The binder covers a patch of β-strands and adjoining loops on a secretion system C-terminal sorting domain-containing protein from a Flavobacteriales bacterium. The target chain may be just one domain of that protein, and the binder is a 117-residue nanobody. All structures and binding outcomes here come from computation, and none has been measured.

Target sequence: MIIQPTMLNTSSAIEIQIQENSGTMVIKYNPQTDRTIYDLCDLNGRVIQTGPIHQEETVLDISSLSARKYVMLIVDGDRVISQRVTLAA

Starting nanobody: QVQLVESGGGLVQSGDSLRLSCTASGRGVILLIMGWYRQAPGKRRELVADIMIYGRTRYADSVKGRFTISRDNTKDTVYLQMNSLKPEDTAVYYCNALELETLPDYWGKGTQVTVSS

Predicted complex (target, then binder):
Amino acid sequence: MIIQPTMLNTSSAIEIQIQENSGTMVIKYNPQTDRTIYDLCDLNGRVIQTGPIHQEETVLDISSLSARKYVMLIVDGDRVISQRVTLAA
Amino acid sequence: QVQLVESGGGLVQSGDSLRLSCTASGRGVILLIMGWYRQAPGKRRELVADIMIYGRTRYADSVKGRFTISRDNTKDTVYLQMNSLKPEDTAVYYCNALELETLPDYWGKGTQVTVSS
């Protein structure tokens, strides 16, 4: 049985994985420009961490971050993608 | 809901300046990014400039050095100071805002800027 072959996962969708055992976060995003960055922001809009996105997977050290809600912002040319991120205690 | 209201468009001569303003109305939201896009007839909508709540700015290459974006977070207002205007800057300018917790973006109705030679 073929399951859902008509759904294409070729968009600029973002996926964020938290690896609590290593204190890391993995951003899965395929950059469309060579100037792509991420901004990890608190809920007051302050940037906590920022860095480049060069390839499909970008790994962040989050071991020093508090257990709370954040927003991940990906800036890729004239595109902006945002996603909520929750770090558990 | 957030509504964006633009002002400041008009007809000017080449070399003139204009200042666009856009004010967001809505309670309980934080606008992470506010900015301006433009669209000329027959062309795609393109980013002109935007500014994040913490001050990071972006500019299209075609406007760097001529346009300056700023925002007043106490008024939820973004401004675009447009200097040394050229006929190529003629377009409808749209205010855009990205709310901190949600997608999609909010868009204004647009304001016409026309630069005669």
């Amino acid at each position: 049985m073929i399951i859902q072959p008509t759904m294409l996962n070729t968009s600029s969708a973002i996926e964020i994985q938290i690896q609590e055992n290593s204190g890391t976060m993995v951003i899965k995003y395929n950059p469309q420009t060579d100037r792509t960055i991420y901004d990890l922001c608190d809920l007051n809009g302050r940037v906590i961490q920022t860095g480049p996105i060069h390839q499909e997977e970008t790994v962040l050290d989050i071991s020093s971050l508090s257990a709370r809600k954040y927003v991940m912002l990906i800036v890729d040319g004239d595109r902006v993608i945002s996603q909520r991120v929750t770090l558990a205690a | 809901q957030v509504q964006l209201v633009e002002s400041g468009g008009g007809l000017v001569q080449s070399g003139d300046s204009l200042r666009l303003s856009c004010t967001a109305s809505g309670r309980g939201v934080i606008l992470l990014i506010m900015g301006w896009y433009r669209q000329a007839p027959g062309k795609r909508r393109e980013l002109v400039a935007d500014i994040m709540i913490y001050g990071r700015t972006r500019y299209a290459d075609s406007v760097k050095g001529r346009f300056t974006i700023s925002r007043d977070n106490t008024k939820d207002t973004v401004y675009l100071q447009m200097n040394s205007l050229k006929p190529e800057d003629t377009a409808v300018y749209y205010c855009n805002a990205l709310e901190l917790e949600t997608l999609p973006d909010y868009w204004g109705k647009g304001t016409q800027v026309t630069v005669s030679s």

Numbering runs sequentially along each chain, without an antibody scheme. At the outset, the nanobody's CDR1 loop lies over the target's Gly45, Leu73 and Val80, CDR2 reaches from Asp39 to Val75, and CDR3 meets Leu43 and Val71. Each candidate is compared with the parent sequence, the best design up to that point. Substituted residues are always the binder's, and the residues they contact are the target's.

## Changes across CDR2 and CDR3

What comes of leucine in place of Asp50, tryptophan in place of Tyr54, asparagine in place of Arg58 and asparagine in place of Asp105? Neither aspartate has a lasting contact. Tyr54 hydrogen-bonds to Asp39 and rests on Val47, while Arg58 meets Val75 and bonds to the Gly77 backbone.

Predicted binding is stronger, and all four carry forward. The pose shifts: Trp54 lies against Gly45 and Arg46, bonding to the Gly45 backbone, and the binder's Arg56 gains a hydrogen bond to Thr50. Asn58 keeps the arginine's contacts, Leu50 grazes Val80 and Asn105 grazes Gln4. The new fit may explain the gain, but no one substitution can claim it.

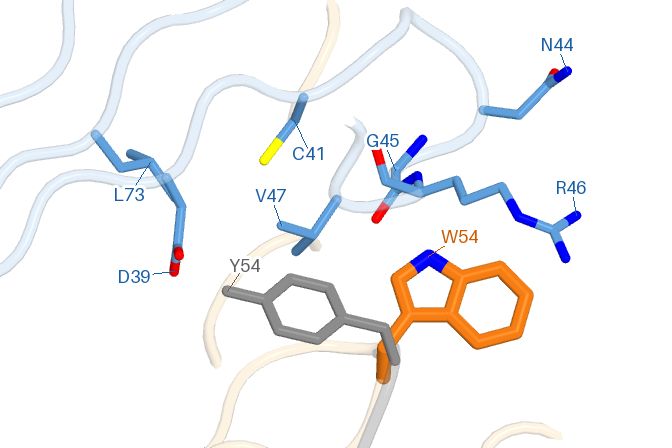
Tryptophan (orange) in place of Tyr54 (gray), with the target's Asp39, Gly45, Arg46 and Val47 in blue. In every panel, a dashed line is a polar contact in that particular model; only those that persist from model to model count as bonds in the text.

## Arg56 and Leu100

How does the binder fare with tryptophan in place of Arg56 and valine in place of Leu100? Arg56 forms a salt bridge with Asp39, bonds to Thr50 and leans on Ile37. Leu100 touches Leu43, Asn44 and Val71.

The pair is expected to hurt, so the parent sequence stays. Trp56 meets Ile37 and Val75 but loses the polar links, and the shorter Val100 reaches only Leu43. Either loss could be responsible.

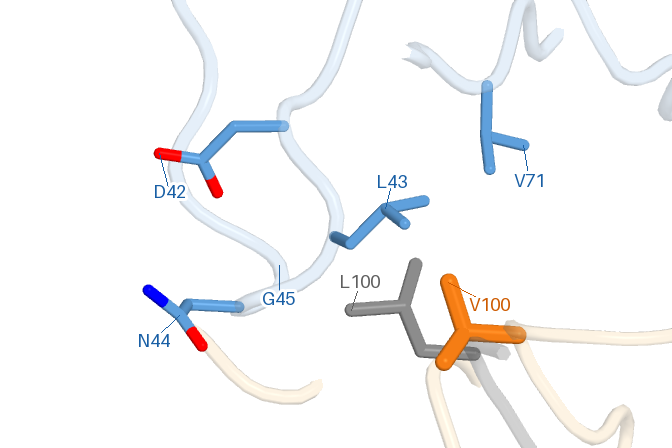
Valine in place of Leu100, beside the target's Leu43, Asn44 and Val71.

## Positions 30, 32, 53 and 56

What about valine in place of Ile30, tryptophan in place of Leu32, valine in place of Ile53 and serine in place of Arg56? The first three touch Asn44, Leu73 and Gly45 respectively, and Arg56 holds Asp39, Thr50 and Ile37.

Predicted binding is far weaker, and the candidate is dropped. No reliable pose emerges, so its contacts are unknown. Crowding by tryptophan and loss of the salt bridge are both plausible causes.

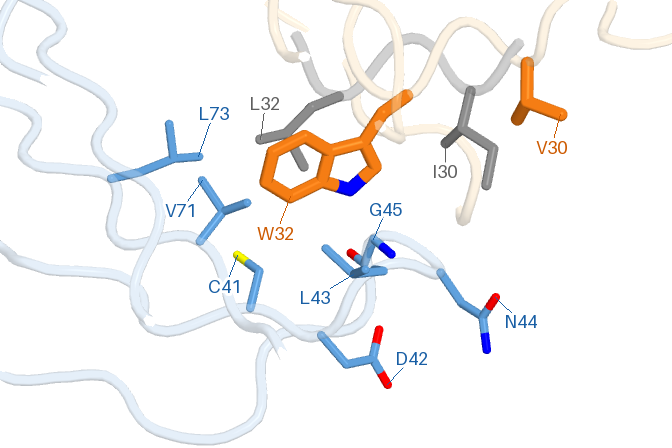
Tryptophan in place of Leu32 and valine in place of Ile30, near the target's Asn44, Gly45 and Leu73.

## Positions 32, 53, 56 and 105

What follows from glutamine in place of Leu32, methionine in place of both Ile53 and Arg56, and glycine in place of Asn105? Leu32 covers Leu73, Ile53 meets Gly45, Arg56 pairs with Asp39, and Asn105 brushes Gln4.

This set is expected to hurt badly and is discarded. The binder cannot be placed with confidence. Putting a polar amide by Leu73 or removing the charge opposite Asp39 might account for that.

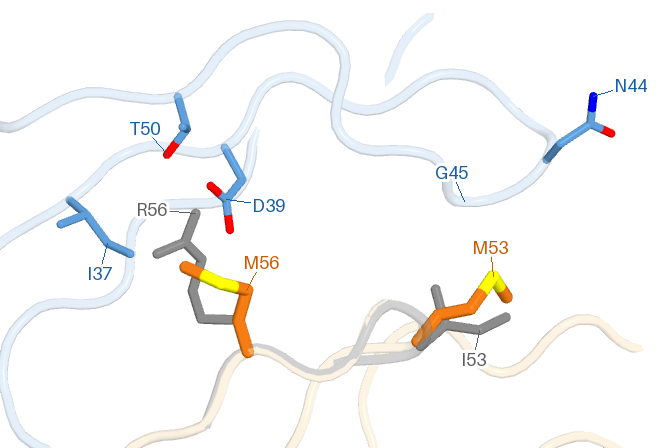
Methionine in place of Arg56 and Ile53, laid onto the earlier pose near the target's Asp39, Gly45 and Thr50.

## Ile33 and Leu100

What is the effect of valine in place of Ile33 and methionine in place of Leu100? Ile33 sits on Leu73, and Leu100 on Leu43, Asn44 and Val71.

Predicted binding is about unchanged, and the parent sequence remains. Val33 still reaches Leu73 and Met100 keeps Leu43 and Val71, though some contacts lapse, including that of the binder's Leu32 with Leu73. Both replacements are hydrophobic, which probably makes them tolerable.

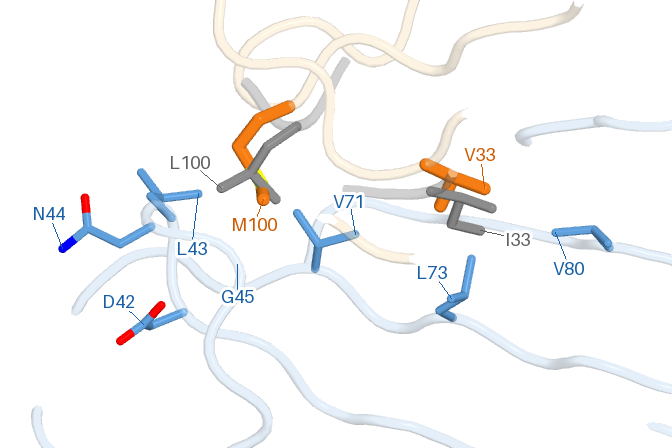
Methionine in place of Leu100 and valine in place of Ile33, with the target's Leu43, Val71 and Leu73.

## Val29 and Met52

Does it matter if the binder has aspartate in place of Val29 and leucine in place of Met52? Val29 has no persistent contact, while Met52 lies against Asp39 and Leu73.

The change is expected to help, and both substitutions are kept. Asp29 stays clear of the target, and Leu52 keeps only Leu73. The binder's Leu50 now reaches Val75 and its Leu47 backbone bonds to Asp78, although its Glu46 nears that same negative charge and backbone bonds to Gly45 and Gly77 disappear. Leucine may seat CDR2 better, but its effect is not isolated.

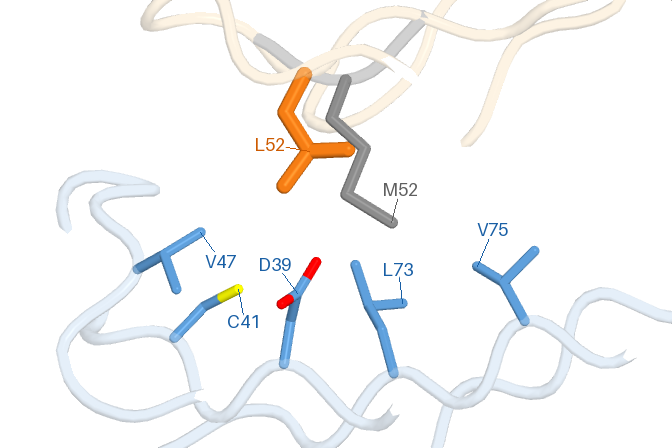
Leucine in place of Met52, among the target's Asp39, Leu73 and Val75.

## Leu98

What does isoleucine in place of Leu98 do? The leucine only skims Leu73 and Ser82.

Predicted binding is weaker, so leucine stays. Ile98 skims just Ser82, and the binder's Leu47, Leu50 and Arg56 lose contacts with Asp78, Val75 and Thr50 respectively. Branching closer to the backbone may alter how the whole binder sits.

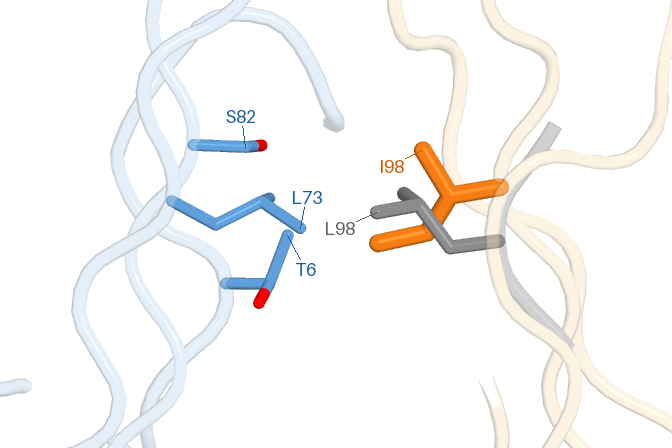
Isoleucine in place of Leu98, near the target's Leu73 and Ser82.

## Positions 33, 50 and 101

How do asparagine in place of Ile33, valine in place of Leu50 and aspartate in place of Glu101 work together? The original residues touch Leu73, Val75 and Leu43 respectively.

Binding is predicted to be much weaker, and none is retained. Without a trustworthy pose the cause is uncertain, though polar asparagine seems a poor partner for hydrophobic Leu73.

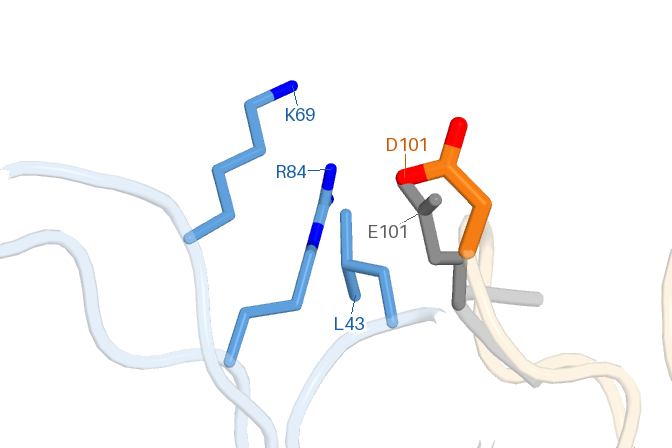
Aspartate in place of Glu101, near the target's Leu43, Lys69 and Arg84.

## Leu50

What happens with phenylalanine in place of Leu50, which rests against Val75?

The substitution is expected to hurt and is not kept. Phe50 touches both Val75 and Val80, and the binder's Asn105 gains a bond to the Met7 backbone. However, the links from binder Leu47 to Asp78 and from Arg56 to Thr50 go. The larger ring may push its neighbors out of position.

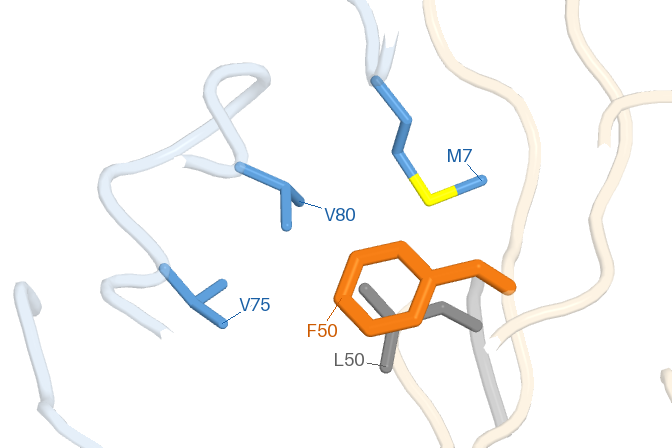
Phenylalanine in place of Leu50, by the target's Val75 and Val80.

## Charges at 52, 56 and 101

What results from glutamate in place of Leu52, histidine in place of Arg56 and lysine in place of Glu101? Leu52 meets Leu73, Arg56 bonds to Asp39 and Thr50, and Glu101 lies on Leu43.

Predicted binding weakens, leaving the parent sequence in place. Glu52 keeps Leu73 but brings negative charge close to Asp39. His56 only brushes Ile37 and Asp39, and Lys101 brushes Arg84. Trading attraction for repulsion at Asp39 is a likely cause.

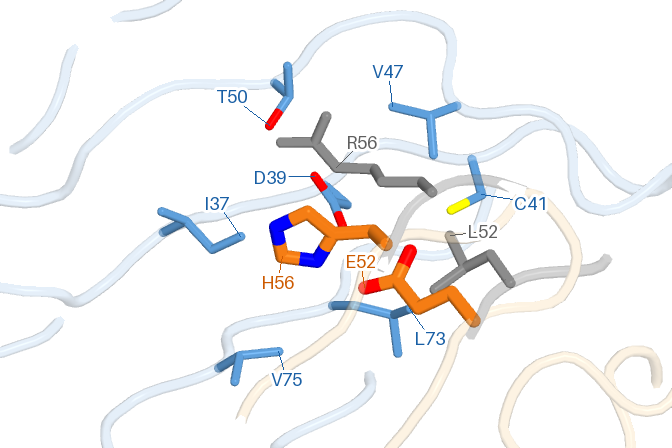
Glutamate in place of Leu52 and histidine in place of Arg56, around the target's Asp39, Thr50 and Leu73.

## Positions 53, 98 and 100

Where do valine in place of Ile53, methionine in place of Leu98 and phenylalanine in place of Leu100 lead? Ile53 touches Gly45, Leu98 skims Leu73 and Ser82, and Leu100 covers Leu43 and Val71.

They are expected to hurt greatly and are set aside. Val53 and Phe100 keep the same partners, and Met98 settles on Ser82, so local contacts explain little. Added bulk in CDR3 may displace the binder, whose Leu47, Leu50 and Arg56 again lose contacts.

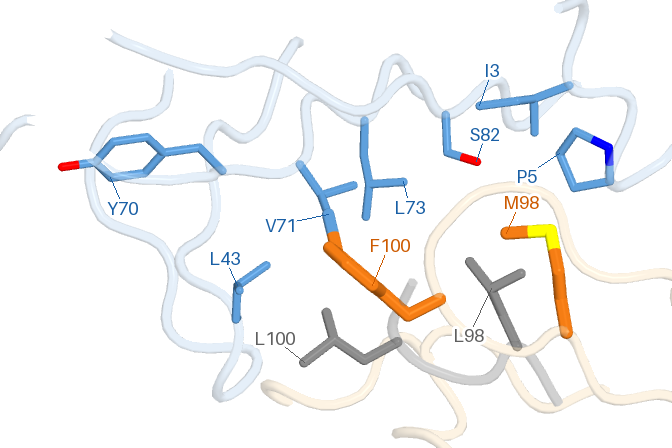
Phenylalanine in place of Leu100 and methionine in place of Leu98, near the target's Leu43, Val71 and Ser82.

## Leu32

How does isoleucine in place of Leu32 compare? The leucine spans Gly45 and Leu73.

Predicted binding is weaker, and Leu32 stays. Ile32 touches only Gly45. The binder's Trp54 regains its bond to the Gly45 backbone, but its Leu47 and Leu50 let go of Asp78 and Val75. The two side chains are isomers, so shape probably matters here.

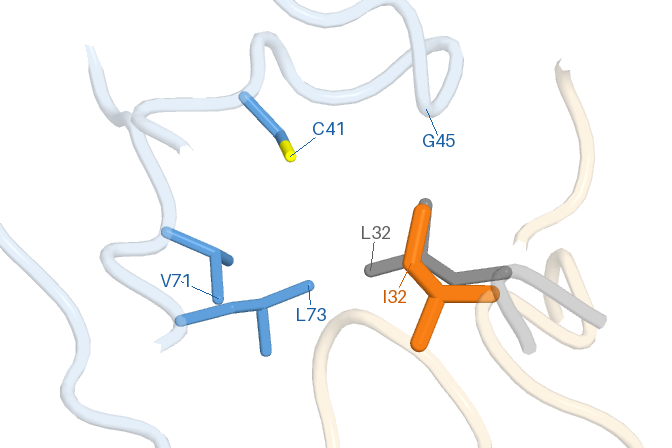
Isoleucine in place of Leu32, beside the target's Gly45 and Leu73.

## Trp54

What changes with phenylalanine in place of Trp54? In the current parent sequence, tryptophan lies on Gly45 and Arg46 and bonds to the Asn44 backbone.

This is expected to help, and Phe54 carries forward. It keeps Gly45 and Arg46 without the hydrogen bond, and the binder's Leu100 regains Asn44. A smaller ring may fit this loop well enough to outweigh the lost bond.

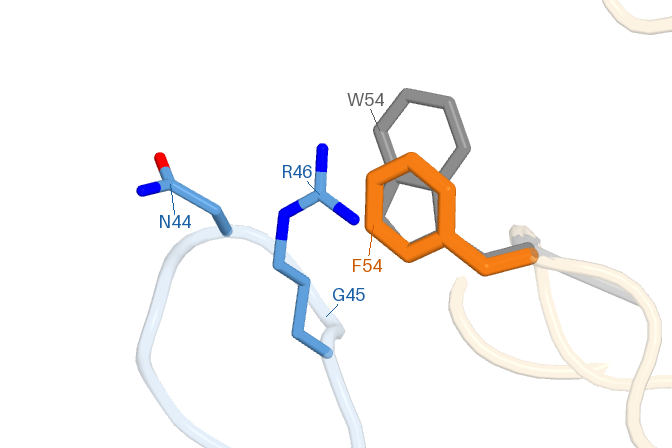
Phenylalanine in place of Trp54, against the target's Asn44, Gly45 and Arg46.

## Positions 52, 54 and 103

What of tyrosine in place of Leu52, glutamine in place of Phe54 and threonine in place of Leu103? Leu52 meets Leu73, Phe54 covers Gly45 and Arg46, and Leu103 lies along Val71, Ser82 and Gln83.

Predicted binding falls sharply, and the parent sequence stands. Tyr52 bonds to Asp39 and Gln54 to the Asn44 backbone, but Thr103 merely grazes Arg84, and the binder's Leu50 leaves Val75. The new hydrogen bonds apparently cannot repay the lost hydrophobic contact.

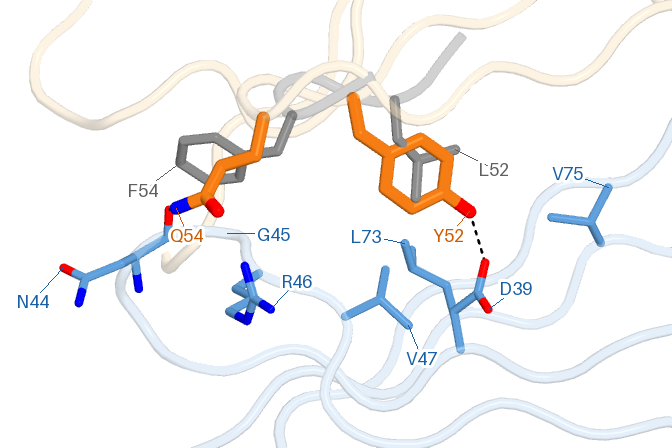
Tyrosine in place of Leu52 and glutamine in place of Phe54, with the target's Asp39, Asn44, Arg46 and Leu73.

## Phe54 and Leu100

How does the design respond to tryptophan in place of Phe54 and methionine in place of Leu100? Phe54 rests on Gly45 and Arg46, and Leu100 on Leu43, Asn44, Gly45 and Val71.

The combination is expected to hurt, so neither is adopted. Trp54 restores the Asn44 backbone bond, Met100 loses Asn44, and the binder's Leu47, Leu50 and Arg56 shed contacts. Tryptophan is the likelier cause, since it has already trailed phenylalanine in a direct comparison.

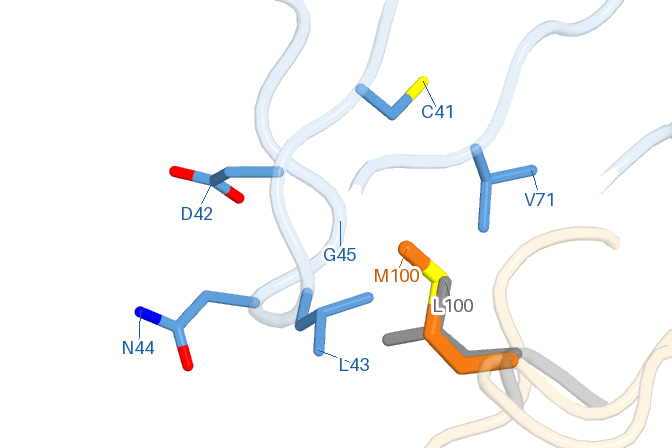
Methionine in place of Leu100, beside the target's Leu43, Gly45 and Val71.

## Positions 33, 100 and 101

What comes of valine in place of Ile33, methionine in place of Leu100 and glycine in place of Glu101? Ile33 touches Leu73, Leu100 spans Leu43 to Gly45 plus Val71, and Glu101 brushes Leu43 and Arg84.

Predicted binding is stronger, and all three enter the parent sequence. Val33 keeps Leu73, Met100 keeps Leu43 and Val71, Gly101 grazes Arg84, and the binder's Leu32 loses Leu73. These contacts do not explain the gain. The first two substitutions made little difference earlier, so glycine may help by letting CDR3 relax, but the surrounding sequence has also changed.

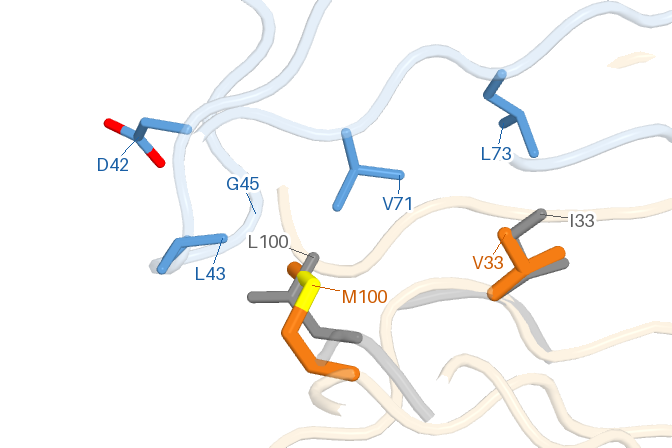
Methionine in place of Leu100 and valine in place of Ile33, with the old binder laid onto the new pose by the target's Leu43, Val71 and Leu73.

## Positions 30, 53 and 103

What is the effect of threonine in place of Ile30, valine in place of Ile53 and histidine in place of Leu103? Ile30 meets Asn44, Ile53 meets Gly45, and Leu103 lies across Val71, Ser82, Gln83 and Arg84.

These are expected to hurt and are left out. Val53 keeps Gly45, but Thr30 only skims Asn44 and His103 has no stable partner. A new bond from the binder's Gly101 backbone to Arg84 probably cannot offset those losses.

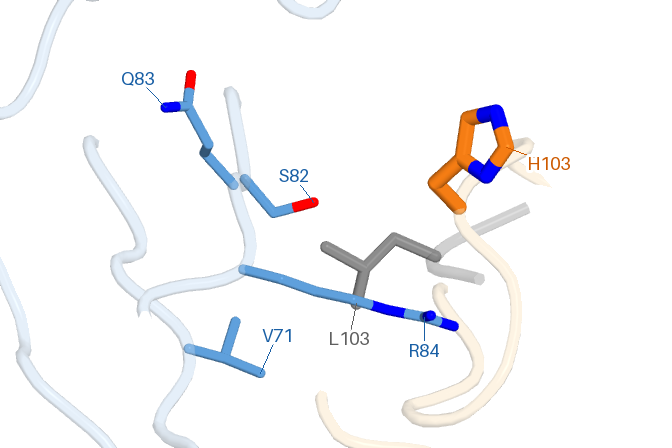
Histidine in place of Leu103, near the target's Val71, Ser82, Gln83 and Arg84.

## The final design and its target

The best design is the candidate that introduced Gly101. Its modelled interface is confident, and its predicted binding is far stronger than at the start.

Final nanobody: QVQLVESGGGLVQSGDSLRLSCTASGRGDILLVMGWYRQAPGKRRELVALILIFGRTNYADSVKGRFTISRDNTKDTVYLQMNSLKPEDTAVYYCNALEMGTLPNYWGKGTQVTVSS

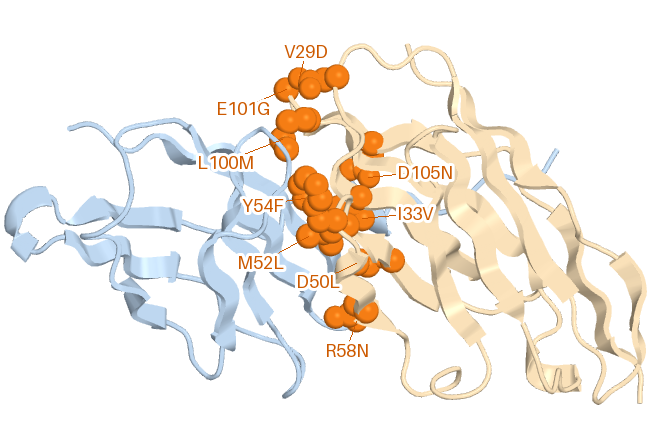
The final complex, with the target pale blue, the binder pale orange and side chains that differ from the start as orange spheres.

The predictions favor medium-sized hydrophobic side chains over the target's strands: binder Val33 and Leu52 on Leu73, Leu50 on Val75, Met100 on Leu43 and Val71, and Leu103 along Val71 and Ser82 to Arg84. The binder's Ile30, Leu32, Ile53 and Phe54 cover the target's Asn44 to Arg46 loop, where phenylalanine is preferred to tryptophan. In the framework, Tyr37, Arg45 and Trp107 meet the target's Leu8, and the Leu47 backbone bonds to Asp78.

The predictions also favor keeping the binder's Arg56 opposite Asp39 and Thr50. Every candidate replacing it fares worse, though always alongside other substitutions. Single changes argue against isoleucine at binder positions 32 and 98 and phenylalanine at 50. Combined changes suggest avoiding negative charge near the target's Asp39, polar residues at binder positions 33 and 103, and extra hydrogen bonds that come at the expense of hydrophobic fit.